# An antibody interface on a RelE/ParE family toxin

A phenylalanine on a strand near the toxin's N-terminus sat where the antibody's two chains met, its backbone paired with a heavy-chain loop and its ring within reach of the light chain. The target was an Actinomycetes RelE/ParE family toxin from a type II toxin-antitoxin system.

Target sequence: MAPPFVLAFSVEAQQTLVDLKRPQHGKKKKKVDKALKLLQDAGPGYPGLNSHKLNGLTGPGGADLWDSYVENNTPSAWRIYWVYGDNDYIFVVEIGPHK

Starting antibody Fv: VH: QVQLVQSGAEVKKPGSSVKVSCKASGGSSNAYAISWVRQAPGQGLEYLGDIELFRGTAIYNQKFKGRVTITADKSTSTAYMELSSLRSEDTAVYYCARGLGYIIGGGTRLYWGQGTMVTVSS VL: DVVMTQSPLSLPVTLGQPASISCRSSQSLESDYGDTYLYWFQQRPGQSPRRLIYKVSNRDSGVPDRFSGSGSGTDFTLKISRVEAEDVGVYYCMQSDLLPATFGQGTKLEIK

Structure prediction before any mutation:
Amino acid sequence: MAPPFVLAFSVEAQQTLVDLKRPQHGKKKKKVDKALKLLQDAGPGYPGLNSHKLNGLTGPGGADLWDSYVENNTPSAWRIYWVYGDNDYIFVVEIGPHK
Amino acid sequence: QVQLVQSGAEVKKPGSSVKVSCKASGGSSNAYAISWVRQAPGQGLEYLGDIELFRGTAIYNQKFKGRVTITADKSTSTAYMELSSLRSEDTAVYYCARGLGYIIGGGTRLYWGQGTMVTVSS
Amino acid sequence: DVVMTQSPLSLPVTLGQPASISCRSSQSLESDYGDTYLYWFQQRPGQSPRRLIYKVSNRDSGVPDRFSGSGSGTDFTLKISRVEAEDVGVYYCMQSDLLPATFGQGTKLEIK
């Protein structure tokens, strides 16, 4: 599987994207949009995304769960949590603070 | 190939409820949701809601607040739409769909169920 | 909820002539990371809806190139460069950029 990927979003992830459209979230929205565009166009291997498989965690259909950076590694720094889907799809499970 | 097979037609009285099923088969189960859409005779398409099969999270059209319940059984890859307090204007063909918008794995692939006619009459 | 308004609601067209259908949203459908989730569907008589256009302007697989979509913000257009007999049916726009997803009322295309 190679970029560009098609991004699909869980219900929860889409709700986060809609919420980020509010003016008070403009800075966070820019960071999330940039990370999503890199994930789509360059793929999970892009160095700045720092993508990791989350050992022992699975997502839809038992697929391995991954995270990628939205922000530098600080407490509550935001991540994109995702799985590989069929063909060239990436399914974004959640976007939000590191847990 | 993904296929969506819906339960059969129903005739209901006003004030009752109907529950329509939509079973998905074929393809990968990763990254999908089931949408529910209806179409009254001679009328346009109307979105009812979605359910994401992974978490069972549902989103509803506010117009149907309190009357529609969308659920899923992950073990059988089946989604359900239940509409309560039926009225004659609820007479419609009810469709399930996968890939309708970007919430449900959008992009290039869209699959529809065959439709379920629900008739509400005295 | 976002209201999608189509114009015209009835569109009689002579075979071989162009057709144009307008769809207007009650709120701006701003791009997320470069995409706007605005779709066009065709429903032929007695059939389930078929997606024609996704994300404003991209043709779905198997859709003839006489169909094209365009627009941004609140104003979107579906064009058919030369109408053929098999194009008879009802056309719907739909947005899923803002929750919940909503459809336009439909435009019935007929041959004069």

All structures and changes in binding described here were computed, and none was measured. Antibody residues carry the prefix H: (heavy) or L: (light), and target residues carry none. Numbering is sequential along each chain.

## The rim around D86 and Y89

The first variant combined N to R at position H:30, L to Y at H:100, T to E at H:108 and Y to F at L:37. Predicted binding was stronger, and this became the best design so far.

H:L100 had made no steady contact, whereas H:Y100 lay against Y89 and hydrogen-bonded to the D86 backbone. The other three positions had only grazed the target. Now H:R30 formed a salt bridge with D86, H:E108 met Y89 through packing and a backbone hydrogen bond, and L:F37 settled against F9, Q14 and L17. Any of the four could have contributed.

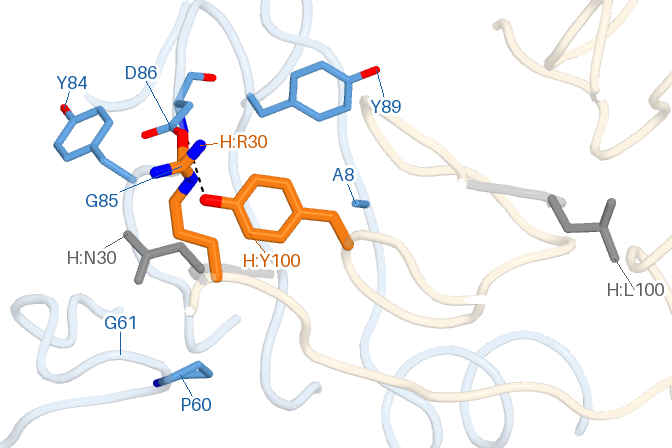
N to R at H:30 and L to Y at H:100 near D86 and Y89, with old side chains gray, new ones orange and target residues blue. Dashes in these pictures mark polar contacts in a single prediction; some don't hold up in repeat predictions, and the text doesn't count them.

## Aromatic contacts at F9 and F91

Mutating Y to M at position L:33 made predicted binding much weaker. This CDR-L1 tyrosine had spanned L7 and F9 on the strand and D33, L36, K37 and Q40 on a helix. Methionine reached only D33 and L36, suggesting that a flexible chain could not bridge the two surfaces as a flat ring did.

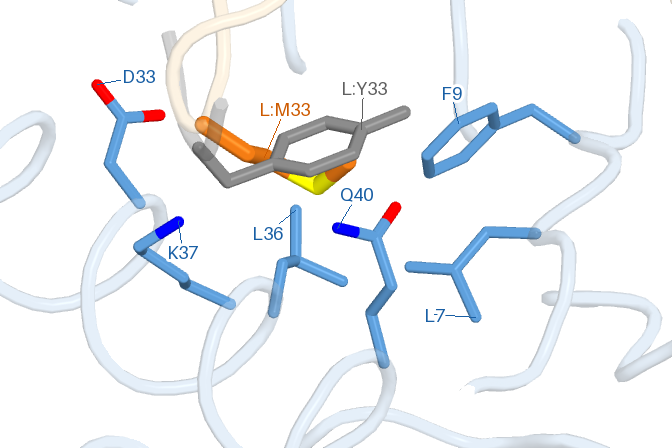
Y to M at L:33, among L7, F9, D33 and L36.

Pairing Y to F at position H:32 with Y to R at L:54 weakened predicted binding. H:Y32 had rested on P60 and F91, and the framework residue L:Y54 had brushed V6 and Y89. Neither replacement held a steady contact, and L:D32 lost its salt bridge to K21. Both tyrosines stayed.

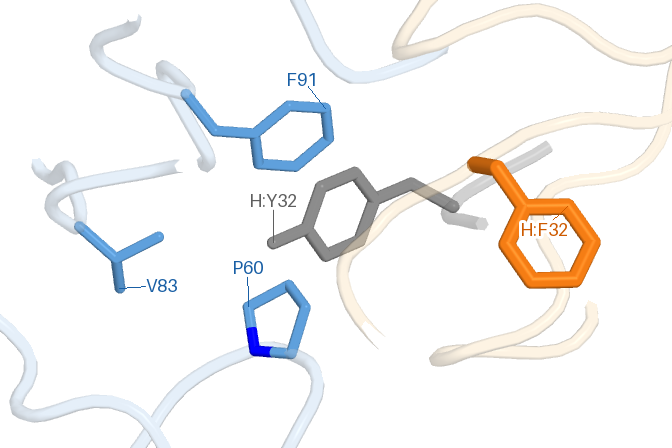
Y to F at H:32, beside P60 and F91.

## From Y89 to the helical face

With E to S at position H:108 and D to H at L:32, predicted binding was stronger, and both mutations were carried forward. L:D32 had formed salt bridges with K21 and K29 but also sat near the negative charge of D33. Histidine instead packed against L17 and K21, while H:S108 stayed against Y89. Relief of charge repulsion may have helped, though neither mutation was tested alone.

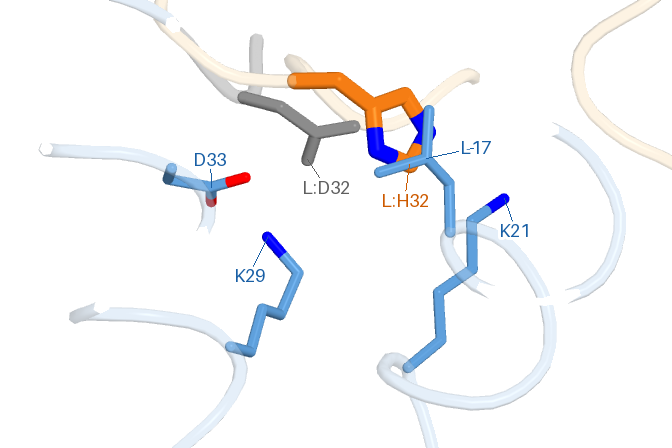
D to H at L:32, with L17, K21, K29 and D33.

The next variant carried I to R at position H:59, Y to H at H:102, G to S at H:107 and E to D at L:30. Its predicted binding was weaker than that of the best design so far. H:R59 still touched V11, while H:H102 kept the backbone pairing with F9 and hydrogen-bonded to Q14 but lost V11. Position H:107 gave up a backbone hydrogen bond to Y89, and the shorter acid at L:30 no longer paired with K29. The cost could have come from any of these losses.

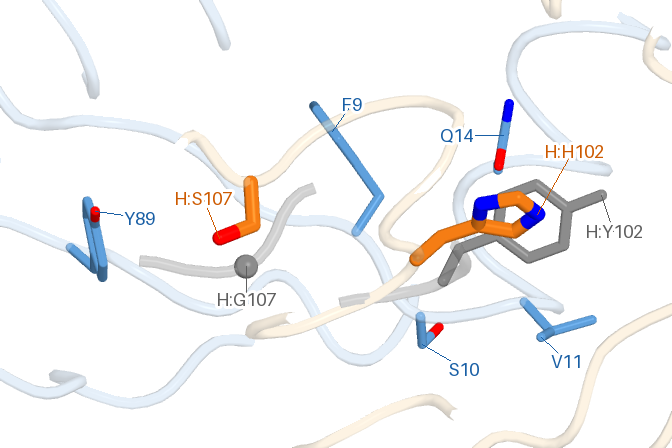
Y to H at H:102 and G to S at H:107, with F9, V11, Q14 and Y89.

Predicted binding was essentially unchanged by R to K at position H:30 with E to D at H:52, and neither was kept. In this background, both arginine and lysine at H:30 only skimmed the target. H:D52 lost the glutamate's contact with S10 and lay near the like charge of E12, while H:T57 gained packing against E12.

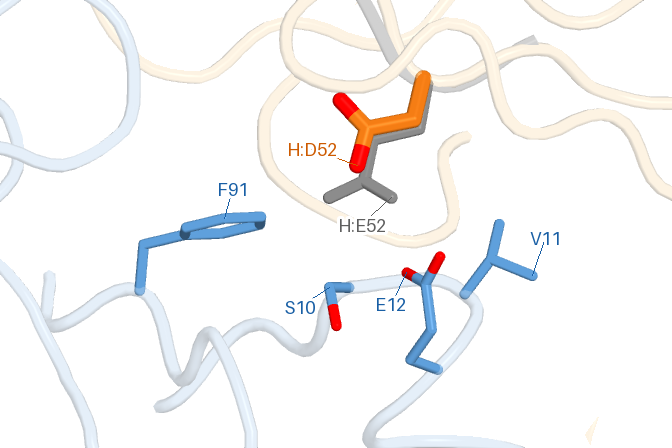
E to D at H:52, near S10, V11 and E12.

## CDR-L1 beside K21 and K29

A single mutation, S to P at position L:31, strengthened predicted binding and joined the best design so far. Serine had made only glancing contact with K29 and D33. With proline, the backbone at this position hydrogen-bonded to K29, the L:E30 backbone bonded to K21, and L:H32 reached V18, although L:Y33 lost Q40. Proline restricts backbone motion, so it may have held the loop in a shape that suited this surface.

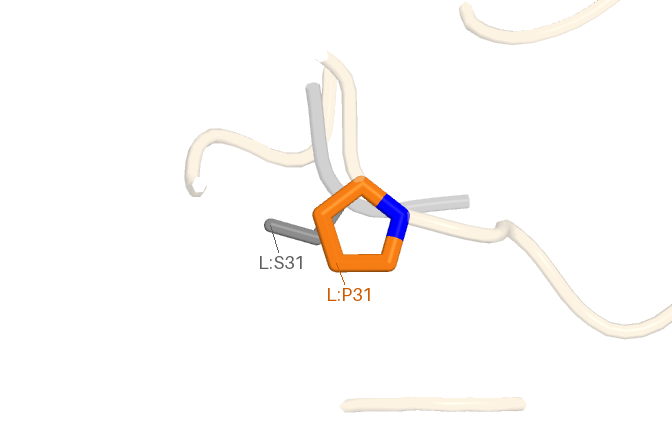
S to P at L:31.

H to D at position L:32 together with Y to F at L:33 gave far weaker predicted binding. Aspartate recovered a salt bridge with K21 but gave up histidine's packing against L17, V18 and K21, and L:F37 came away from F9 and L17. Phenylalanine retained the tyrosine's contacts. The lost packing offered one explanation, but a role for the missing hydroxyl could not be excluded.

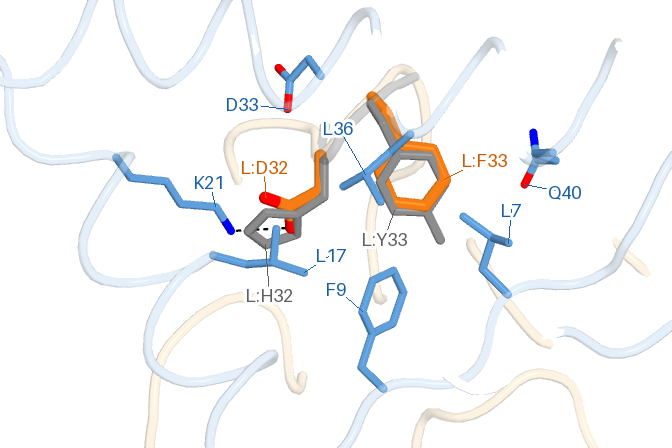
H to D at L:32 and Y to F at L:33, with F9, L17, K21 and D33.

## CDR-H3 against D86

Predicted binding weakened with Y to K at position H:100. Tyrosine had covered G85, D86 and Y89 and hydrogen-bonded to both the backbone and side chain of D86. Lysine formed a salt bridge with D86 and still touched Y89, but lost G85 and those hydrogen bonds. A complementary charge was apparently worth less here than a ring with a polar tip.

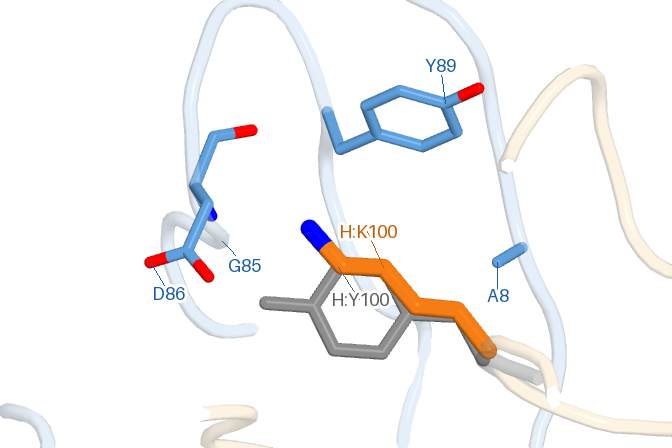
Y to K at H:100, beside G85, D86 and Y89.

## The light-chain loops across strand and helices

One variant combined S to F at position H:108, H to Y at L:32, Y to I at L:33 and L to Y at L:99, and its predicted binding was much weaker. H:F108 kept the contacts with Y89, and L:Y32 added a hydrogen bond to K21 while losing V18. L:I33 failed to reach L7 and F9, as methionine had, and L:Y99 lost the leucine's hold on Q15 and V18. Packing thus suffered in both CDR-L1 and CDR-L3.

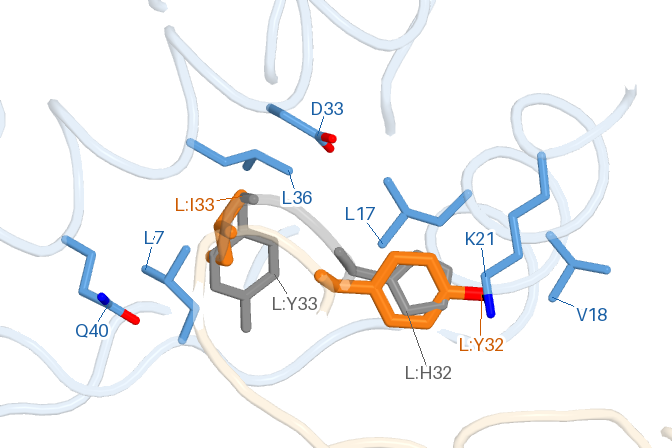
H to Y at L:32 and Y to I at L:33, with L7, L17, K21 and L36.

Y to A at position H:102, Y to R at L:33, L to E at L:98 and L to V at L:99 together weakened predicted binding sharply. H:A102 preserved the backbone bond to F9, which needs no particular side chain, but lost V11 and Q14. L:R33 touched only D33 and K37, and the shorter L:V99 scarcely reached Q15. A new salt bridge from L:E98 to K21 evidently did not compensate.

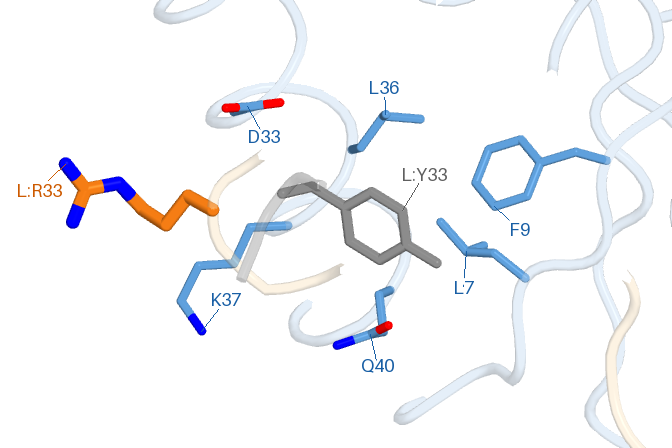
Y to R at L:33, among L7, F9, D33 and K37.

After H to W at position L:32 and Y to F at L:33, predicted binding was far weaker. Tryptophan spread over L17, L20, K21 and K29, and phenylalanine packed as tyrosine had. However, the backbone hydrogen bonds from L:30, L:31 and L:33 all disappeared, suggesting that the pair had shifted the loop.

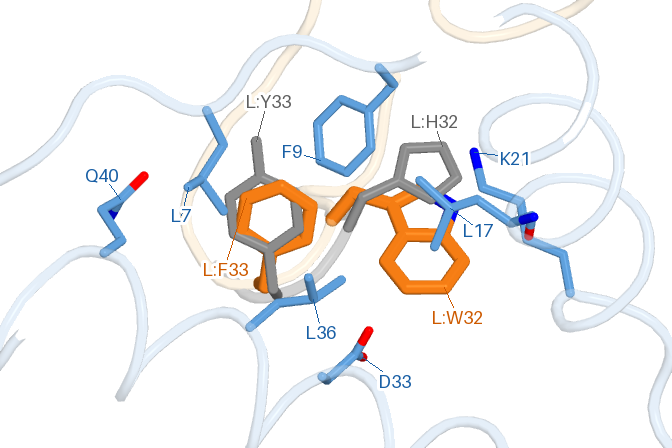
H to W at L:32 and Y to F at L:33, with L17, K21, K29 and D33.

On its own, Y to W at position L:33 left predicted binding much weaker. Tryptophan covered the same residues as tyrosine and added L17 and K37. Yet the backbone bond to D33 was lost, as were the L:F37 contact with L17 and the H:S108 backbone bond to Y89. The larger ring may have gained surface by disturbing the surrounding fit.

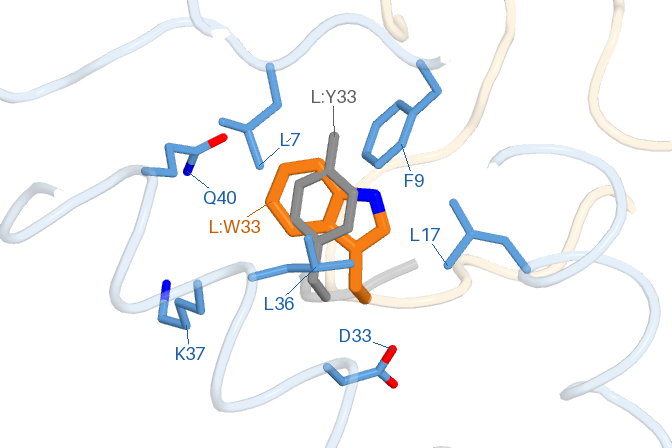
Y to W at L:33, among F9, L17, D33 and K37.

Combining Y to F at position H:102, Y to F at L:33, S to F at L:96 and L to Y at L:98 greatly weakened predicted binding. L:F33 and L:F96 kept the earlier contacts, and L:Y98 leaned on K21. H:F102 lost V11 and the backbone pairing with F9, while L:F37 lost F9 and Q14. The disruption around F9 could not be assigned to one mutation.

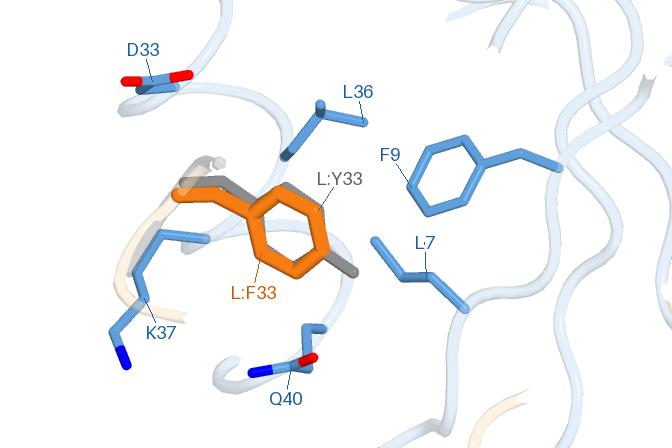
Y to F at L:33, with L7, F9, D33 and L36.

## The heavy chain near A8 and S10

R to Y at position H:30 with G to V at H:101 produced weaker predicted binding. H:Y30 lost the arginine's faint contacts, and H:V101, like glycine, only brushed the area around A8, F9 and F91. H:T57 and H:Y102 both lost V11, although H:E52 gained a bond to its backbone. Valine may have altered the shape of CDR-H3, but contacts at the mutated positions explained little.

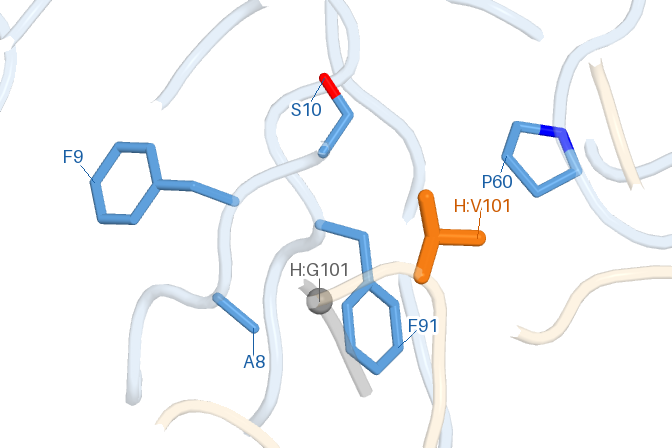
G to V at H:101, near A8, F9, S10 and F91.

## The whole interface

The best design overall was the variant that introduced L:P31. It also carried H:R30, H:Y100, H:S108, L:H32 and L:F37, and its predicted binding was much stronger than that of the start.

Final sequence: VH: QVQLVQSGAEVKKPGSSVKVSCKASGGSSRAYAISWVRQAPGQGLEYLGDIELFRGTAIYNQKFKGRVTITADKSTSTAYMELSSLRSEDTAVYYCARGYGYIIGGGSRLYWGQGTMVTVSS VL: DVVMTQSPLSLPVTLGQPASISCRSSQSLEPHYGDTFLYWFQQRPGQSPRRLIYKVSNRDSGVPDRFSGSGSGTDFTLKISRVEAEDVGVYYCMQSDLLPATFGQGTKLEIK

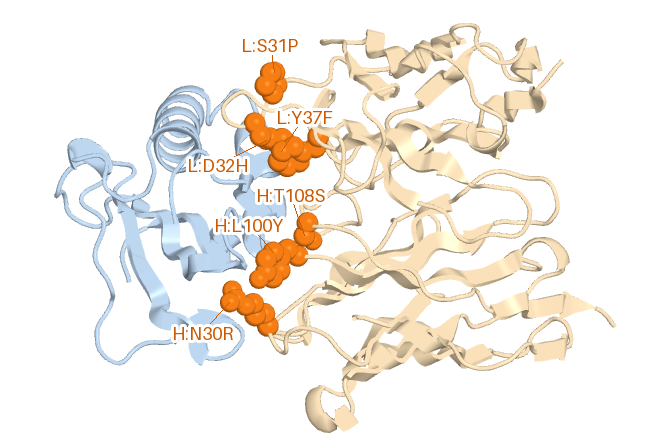
The final complex, with the target pale blue, the antibody pale orange and side chains that differ from the start as orange spheres.

The predictions favored aromatic side chains around F9: tyrosine at L:33 bridging strand and helix, phenylalanine at L:37, and tyrosine at H:102 covering V11 and Q14 while its backbone paired with F9. At the D86 and Y89 rim they preferred tyrosine to lysine at H:100, with H:G107 and H:S108 supplying backbone bonds. Beside K21 and K29 they favored proline at L:31 and designs with histidine at L:32. Leucine at L:99 against Q15 and V18, and salt bridges from H:R55 to E12 and L:D97 to K21, supported the modelled interface.

Single mutations backed the choices at L:31, L:33 and H:100, while the rest were inferred from combinations or contacts. Above all, the predictions argued against replacing L:Y33, since every variant that did so fared far worse. They also discouraged trading packing for a salt bridge, or adding bulk at the expense of backbone hydrogen bonds.